Side-chain replacements in a minibinder against a COMM domain-containing protein

Target, a COMM domain-containing protein: MRFRFCGNGDCPDWVLAEINALSRLSSVKLKLLGQIVAQGIIDSSIEMAKAEKLFSESKLDSDINLKACIACVSFIISSTARYNCDHGVLFTELQQLGLPREHSMSFKKVMDEYGTALVNQLRSASLTVNKLQGASVEVDGTTQLTNLRITVDEKEHSMFLSRGTVEALLENLKQVRCTMNELVNSPYSS

Starting binder: SRRLTPEQRRYFASADSDGRALYNYLQYTARAKEMGPEQRREALRELERVIRVVDRADRALRRA

In silico complex, binder last:
Amino acid sequence: MRFRFCGNGDCPDWVLAEINALSRLSSVKLKLLGQIVAQGIIDSSIEMAKAEKLFSESKLDSDINLKACIACVSFIISSTARYNCDHGVLFTELQQLGLPREHSMSFKKVMDEYGTALVNQLRSASLTVNKLQGASVEVDGTTQLTNLRITVDEKEHSMFLSRGTVEALLENLKQVRCTMNELVNSPYSS
Amino acid sequence: SRRLTPEQRRYFASADSDGRALYNYLQYTARAKEMGPEQRREALRELERVIRVVDRADRALRRA
Repeated sequence: MRFRFCGNGDCPDWVLAEINALSRLSSVKLKLLGQIVAQGIIDSSIEMAKAEKLFSESKLDSDINLKACIACVSFIISSTARYNCDHGVLFTELQQLGLPREHSMSFKKVMDEYGTALVNQLRSASLTVNKLQGASVEVDGTTQLTNLRITVDEKEHSMFLSRGTVEALLENLKQVRCTMNELVNSPYSS
Repeated sequence: SRRLTPEQRRYFASADSDGRALYNYLQYTARAKEMGPEQRREALRELERVIRVVDRADRALRRA
């Protein structure tokens, strides 16, 4: 089934799977999470402490569930902005995917408030060359955490990665490198 | 251990307060077809730098 917020394409299976998890939040908490994610996209920095505070009600392996919820929310609002989907259409399409009315309204309200700024940020990011000026890593063998630091456009960003995330990131970067090598080495792509 | 999909990693990175630069960098390199040849070469050099750093971390974690 095709959706306008997905650019007239199918909704990804992982998004479909996470919609049920979003419905277990109150619609008020979902709106607050949506605001945190939208603001984080606009500012290019999400305040994870605020998101974690919203989820502090249970003792689950919460990093995976919280991260999945953030990813799903980010997909919905970013895709809606990217394809310039009418927010009333988004409200209807989320309900067709099984999201309750109040939760679908929470997404519409987030897009009504942040939609213009999101579109502007996505256009700005697409037009600018994000120049990598530095990258460094520090590994703590005791905790198995890696602190990856990247300097982009004269601002440093720091992230803590698990061992599994480092392995997955390396695999993804190698796939992108393969694609880039094909384009650079092709005489017909210039 | 279970890995996030490439799509989940991309969207998680865009939402993570510390992941913006990596997400923007992956978006930039994924759009290589839209770049001119010199931009593509520069992007590839930058990608190689990130790969070397992440690979060093992966090797260090395996030795620990």

All structures and effects on binding were computed, and none was measured.

1. The first step made E42->Q + R49->D + A60->L in the starting binder's third helix. E42 had formed a salt bridge with target K131, R49 had grazed target L132, Q133 and G134, and A60 had rested on target V139. Predicted binding was essentially unchanged, so the starting design remained the parent. In a shifted pose, Q42 and D49 made no lasting contact, while L60 still met V139. The salt bridge seemed dispensable, unless the leucine compensated for it.

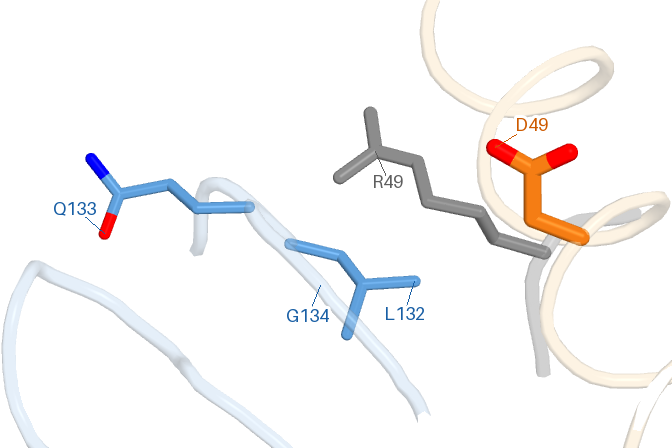
R49->D beside target L132, Q133 and G134, with the old side chain gray, the new one orange and target residues blue. Dashes in these pictures mark polar contacts in a single prediction; the discussion ignores those that don't recur across predictions.

2. In Q8->M + F12->Q + V53->Y, only V53 had held a steady contact, against target A135 and V137. The variant came out far behind in the prediction and was dropped. It had no reliable pose. Tyrosine may have been too bulky to lie against that strand, but its effect was not isolated.

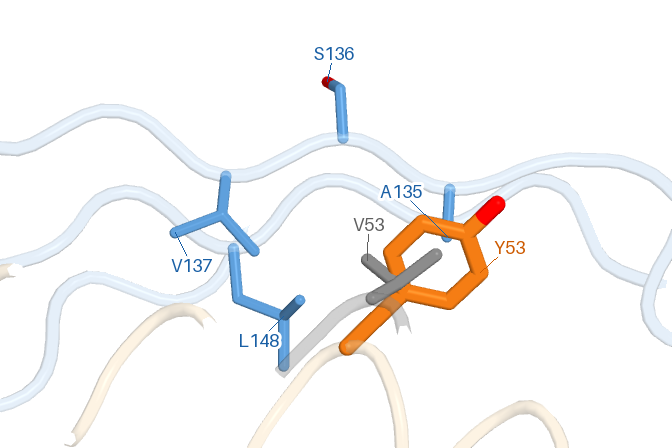
V53->Y with target A135, S136, V137 and L148.

3. Q8->N + A15->G + S17->T altered the first helix and the following loop, where the only contact among the three was S17 brushing target I46. The prediction was about level, and the parent was retained. The pose moved and N8 just reached target T165, while G15 and T17 held nothing, suggesting that these positions contributed little at this stage.

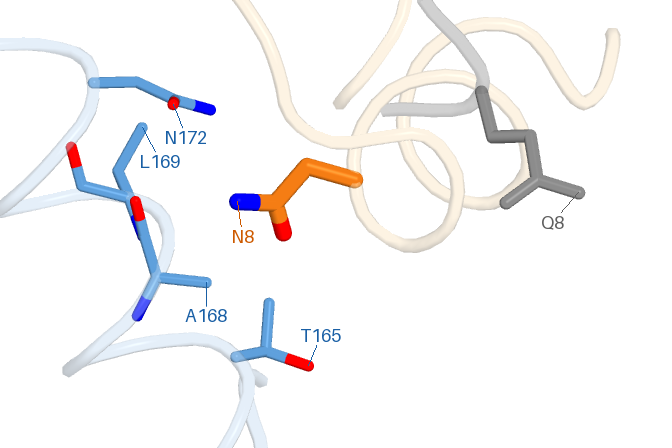
Q8->N near target T165, A168, L169 and N172, with the old binder overlaid on the new pose.

4. Next came F12->Q + R20->L + L47->W. F12 and R20 had lacked stable partners, whereas L47 had lain against target L173, V176 and R177. This combination was a poorer predicted binder and was discarded. W47 kept L173 and V176 but lost R177, Q12 skimmed target F160 and S162, and binder L22 left target I150. The large indole may have displaced the helix, though the other replacements could share the blame.

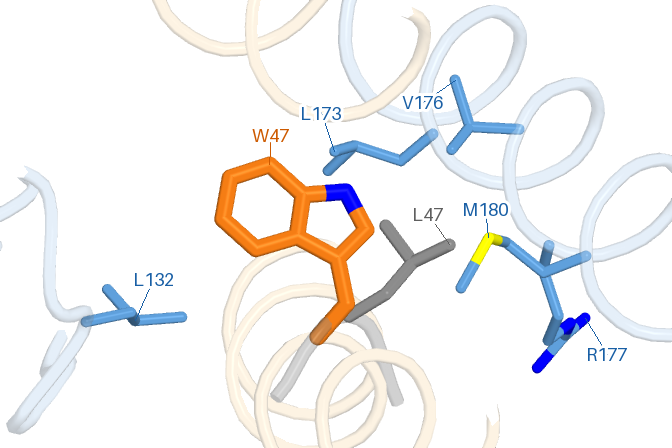
L47->W among target L132, L173, V176, R177 and M180.

5. A60->P replaced the alanine that met target V139 near the end of the third helix. It was predicted to diminish binding sharply and was rejected. No dependable pose emerged. Since leucine had been tolerated here in step 1, the likely cause was the backbone: proline lacks the amide hydrogen needed to continue a helix.

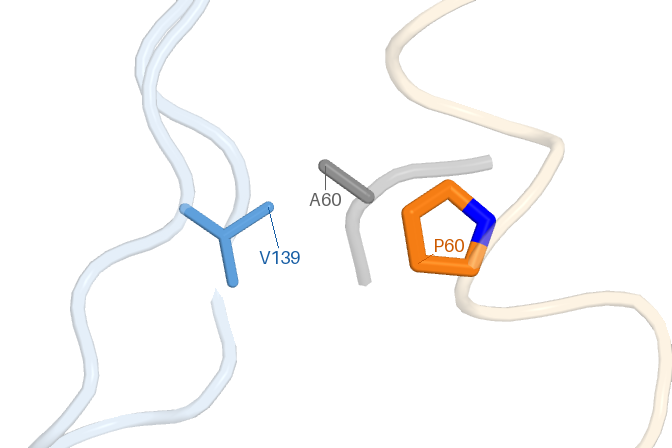
A60->P next to target V139.

6. F12->E + A32->D + A57->K put a charge in each helix. F12 had been unengaged, while A32 had touched target M180 and A57 target V137. The set was expected to hurt and was not kept. The complex could not be placed with confidence. Charged groups facing two nonpolar residues plausibly carried a cost for shedding water, although no one replacement could be singled out.

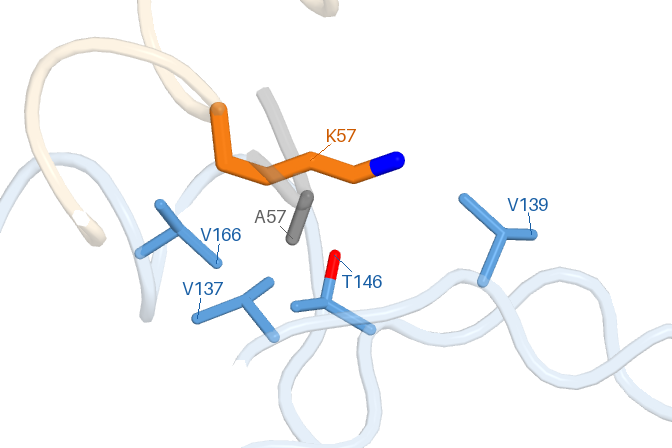
A57->K with target V137, V139, T146 and V166.

7. V50->L lengthened a third-helix side chain lying between target L132 and L173. It was predicted to boost binding greatly, and the variant became the parent. L50 kept both partners as the pose adjusted. Binder Y28 gained target N130, although binder D58 approached the like-charged target E167. The extra carbon probably filled the hydrophobic space between the two leucines more completely.

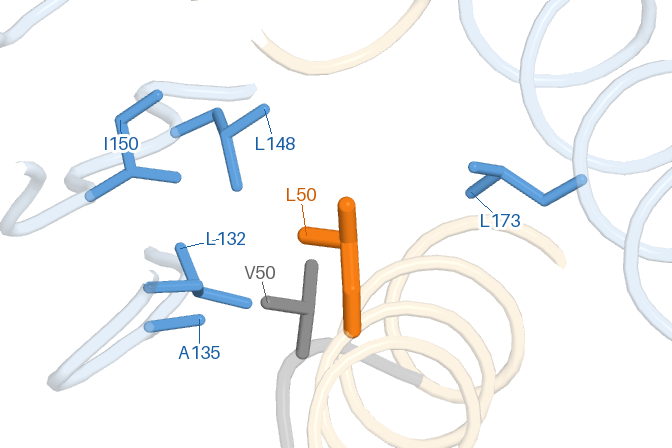
V50->L among target L132, A135, L148, I150 and L173.

8. S1->V + L47->Y changed the free amino terminus and the leucine contacting target L173, V176 and R177. The pair came out behind in the prediction, leaving the parent in place. V1 found no partner, and Y47 traded R177 for target M180 in a shifted pose. Both aromatics tried at position 47 had thus lost R177, hinting that leucine fitted better, though neither was tested alone.

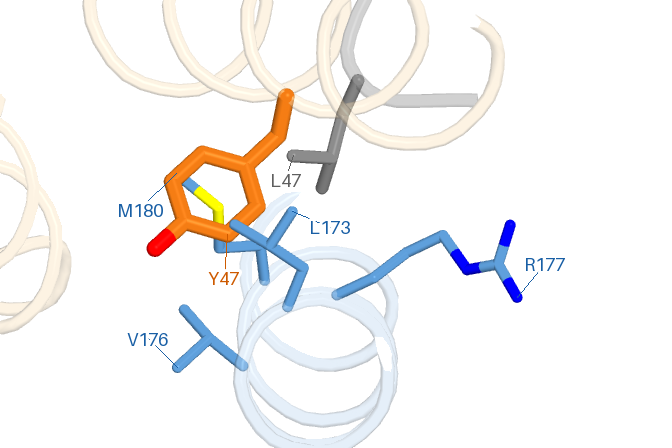
L47->Y with target L173, V176, R177 and M180.

9. E48->R reversed the charge of a third-helix residue that had lain along target R177 and formed a salt bridge with it. The prediction hardly moved, and the parent stood. R48 hydrogen-bonded to target N181 instead, while binder F12 reached target T165 and binder Y28 target L127. These contacts may have offset the lost ion pair.

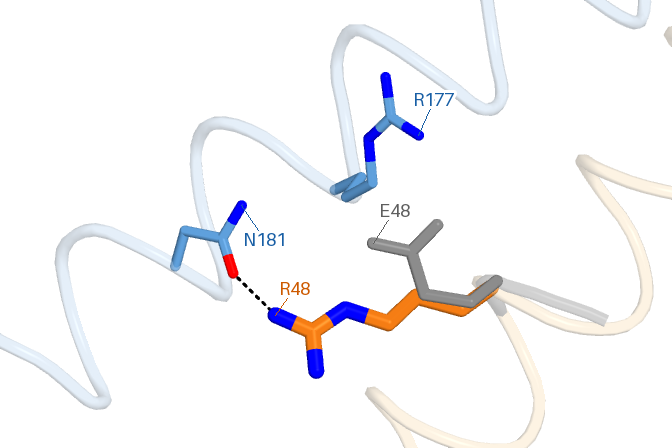
E48->R near target R177 and N181.

10. Y23->H replaced a second-helix tyrosine with no persistent target contact. The result was a poorer predicted binder and was set aside. H23 was equally unengaged, while binder D18 gained a hydrogen bond to the backbone of target S158 and binder R62 a salt bridge with target E167. The contacts did not explain the decline.

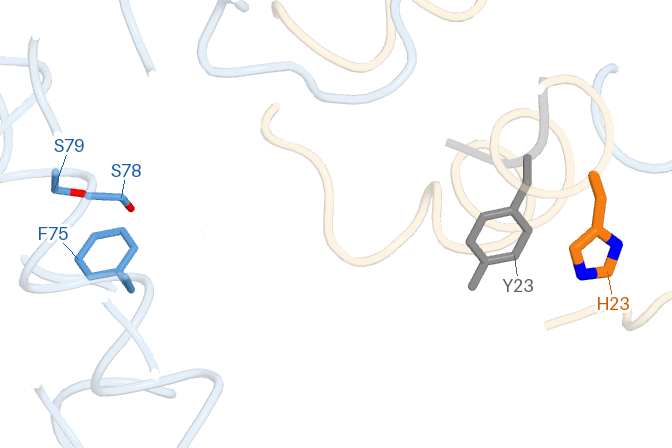
Y23->H near target F75, S78 and S79.

11. Before R10->V + D16->M + R31->E, R10 had grazed target T165, D16 had been free, and R31 had sat near the like-charged target R82. The combination was expected to hurt badly and was abandoned. V10 met target K67 and A71, and E31 paired with R82, but the shifted binder lost its Y28, K33 and R40 contacts with target N130, L183 and V184, respectively. Those losses apparently outweighed the attractive new charge pair.

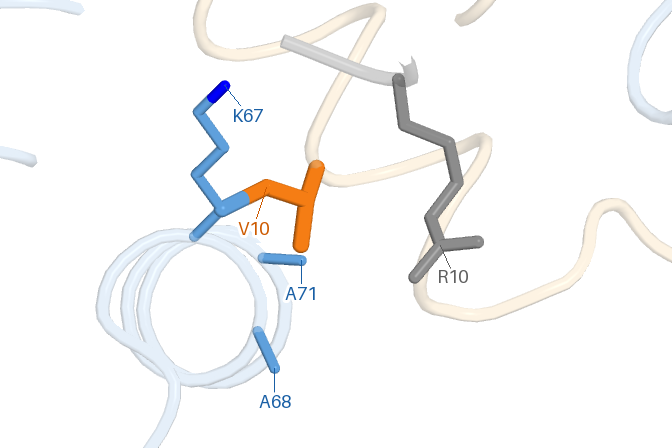
R10->V near target K67, A68 and A71, with the old binder overlaid on the new pose.

12. T29->P + A30->E altered adjacent second-helix residues, of which T29 had touched target M180 and A30 nothing consistently. The variant came out ahead in the prediction and was adopted as the parent. P29 settled on target V176 and T179, and E30 on target R82 and Y83. Binder R2 and L4 reached target A168, while binder Y25, Y28 and K33 lost contacts. The proline's nonpolar ring and the glutamate's approach to an arginine could each have favored the new pose.

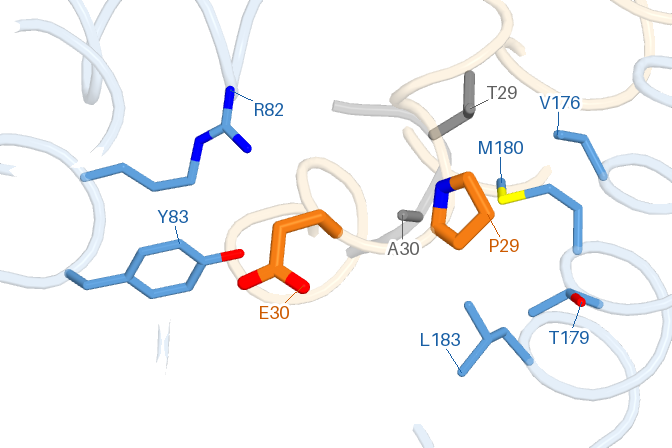
T29->P + A30->E with target R82, Y83, V176, T179, M180 and L183, the old binder overlaid on the new pose.

13. E48->R was applied to this parent, in which E48 still paired with target R177. Predicted binding was again much the same, and the glutamate stayed. R48 bonded to target N181 and binder R49 gained target L132, while binder R2, R10 and A21 each lost a contact. Position 48 appeared able to use either polar partner.

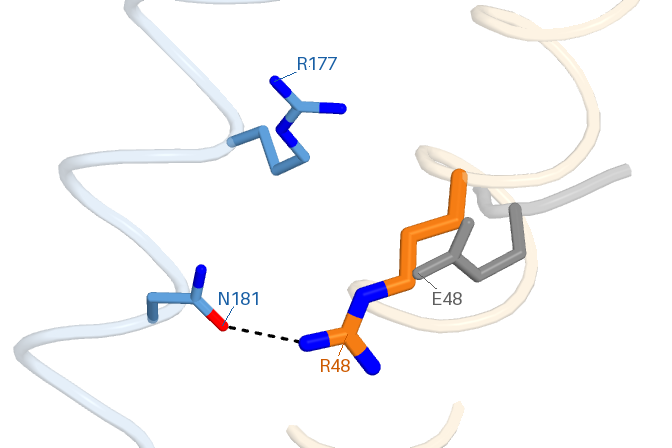
E48->R beside target R177 and N181.

14. Q8->E + R9->Q + A15->P returned to the first helix and its loop. Q8 had hydrogen-bonded to target T165, R9 had rested on target W14, and A15 on target I46. Together they gave a better predicted binder, which became the parent. E8 and Q9 preserved the old contacts, P15 added target I70 and S74, and binder L61 gained target L145. Proline may have stiffened the loop and broadened its packing, but the altered charges could also have helped.

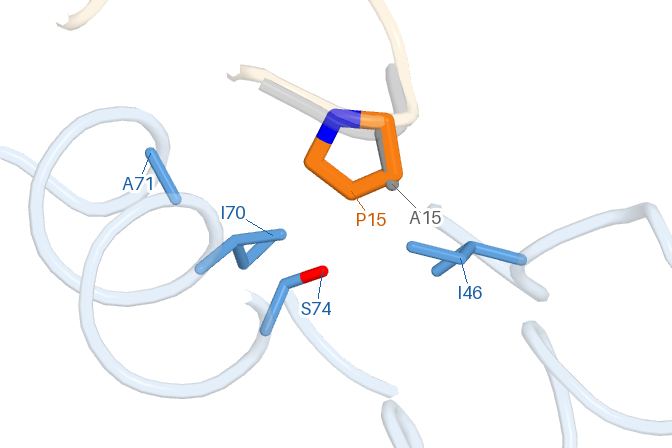
A15->P among target I46, I70, A71 and S74.

15. F12->I removed a first-helix ring that by now lay against target T165 and L169. This was predicted to diminish binding, so phenylalanine was retained. I12 had no stable partner, and binder L22, Y28 and E34 lost contacts with target I150, N130 and R123, respectively. The shorter, branched side chain probably could not span the gap.

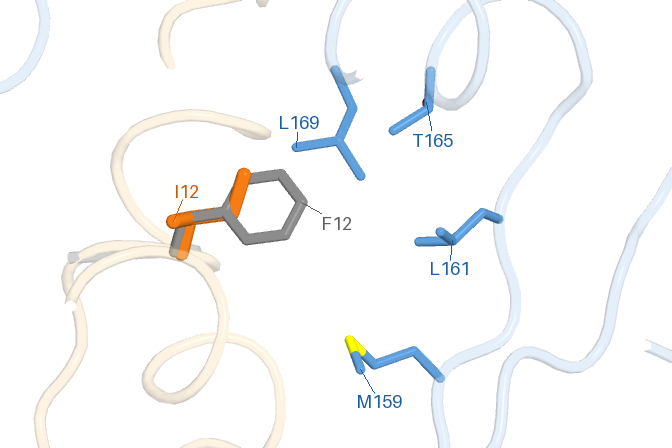
F12->I with target M159, L161, T165 and L169.

16. In Q9->I + R40->Q, Q9 had contacted target W14, and R40, in the third helix, had hydrogen-bonded to the backbone of target S189. The variant fell behind in the prediction and was not carried forward. I9 kept W14, but Q40 only brushed target M180, L183, V184 and S189, and binder R41 left V184. Losing arginine's reach was a plausible cause, though it was not tested separately.

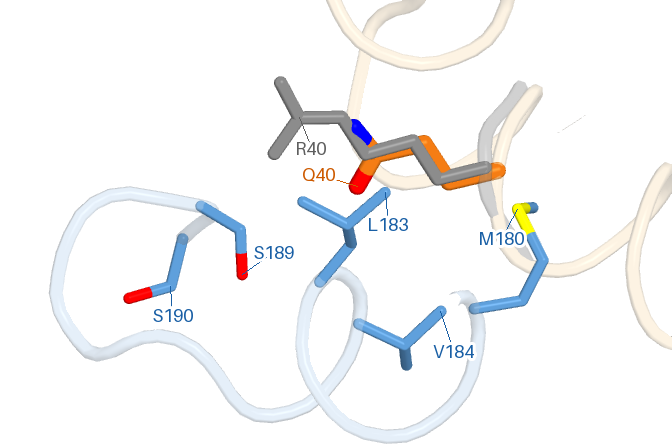
R40->Q near target M180, L183, V184, S189 and S190.

17. R62->E changed a residue near the binder's carboxyl end that had paired with target E167 while lying against the like-charged target R163. No clear change in binding was predicted, and the parent was kept. E62 formed a salt bridge with R163 instead. With both charges on offer, the target seemed to accept either sign here.

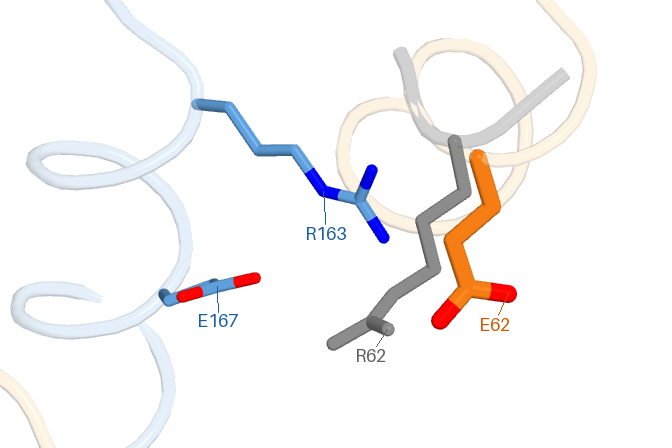
R62->E with target R163 and E167.

18. V54->Y enlarged a third-helix residue seated on target L169, L170 and L173. The replacement was expected to hurt and was rejected. Y54 reached target L148 and L161 but gave up L170, and binder D55 and L61 lost target L170 and L145, respectively. Despite finding new hydrophobic partners, the ring probably disturbed the seating of the helix.

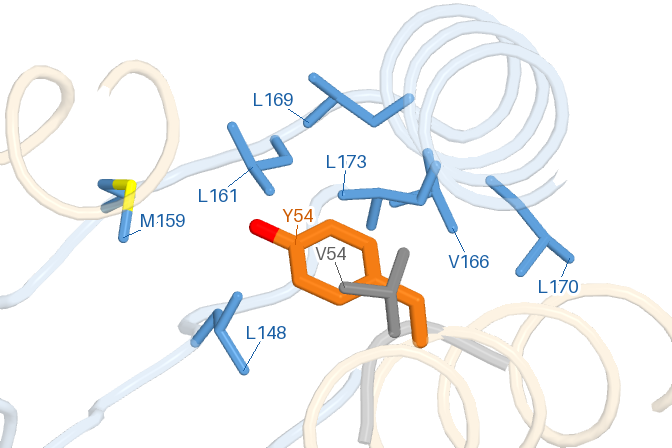
V54->Y among target L148, M159, L161, V166, L169, L170 and L173.

The best design was that of step 14, carrying Q8->E + R9->Q + A15->P + T29->P + A30->E + V50->L. It was a far better predicted binder than the starting design, with a confidently modelled interface.

Final binder: SRRLTPEEQRYFASPDSDGRALYNYLQYPERAKEMGPEQRREALRELERLIRVVDRADRALRRA

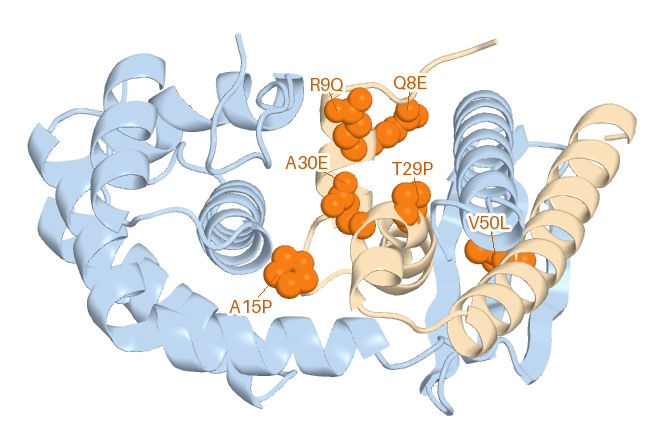
The whole final complex, with the target pale blue, the binder pale orange and side chains that differ from the start as orange spheres.

Overall, the predictions favored aliphatic side chains of moderate size along the binder's third helix. L47, L50, I51 and V54 surrounded target L173 and its helical neighbors, while V53, A57 and L61 followed target A135, V137 and V139. Leucine at position 50 was the only gain traced to a single replacement. Elsewhere, the models preferred phenylalanine at 12 against target T165 and L169 and tyrosine at 23 for reasons unexplained. With less certainty, they favored arginine at 40 reaching target S189. Proline at 15 beside target I46 and I70, proline at 29 on target V176 and T179, and glutamate at 30 by target Y83 belonged to favorable combinations. Positions 48 and 62 accepted either charge.

The predictions argued against tyrosine at 54, isoleucine at 12, histidine at 23 and proline at 60. On the weaker evidence of combined replacements, they also disfavored aromatics at 47 and 53 and charges at 32 and 57, where the binder faced nonpolar target surface.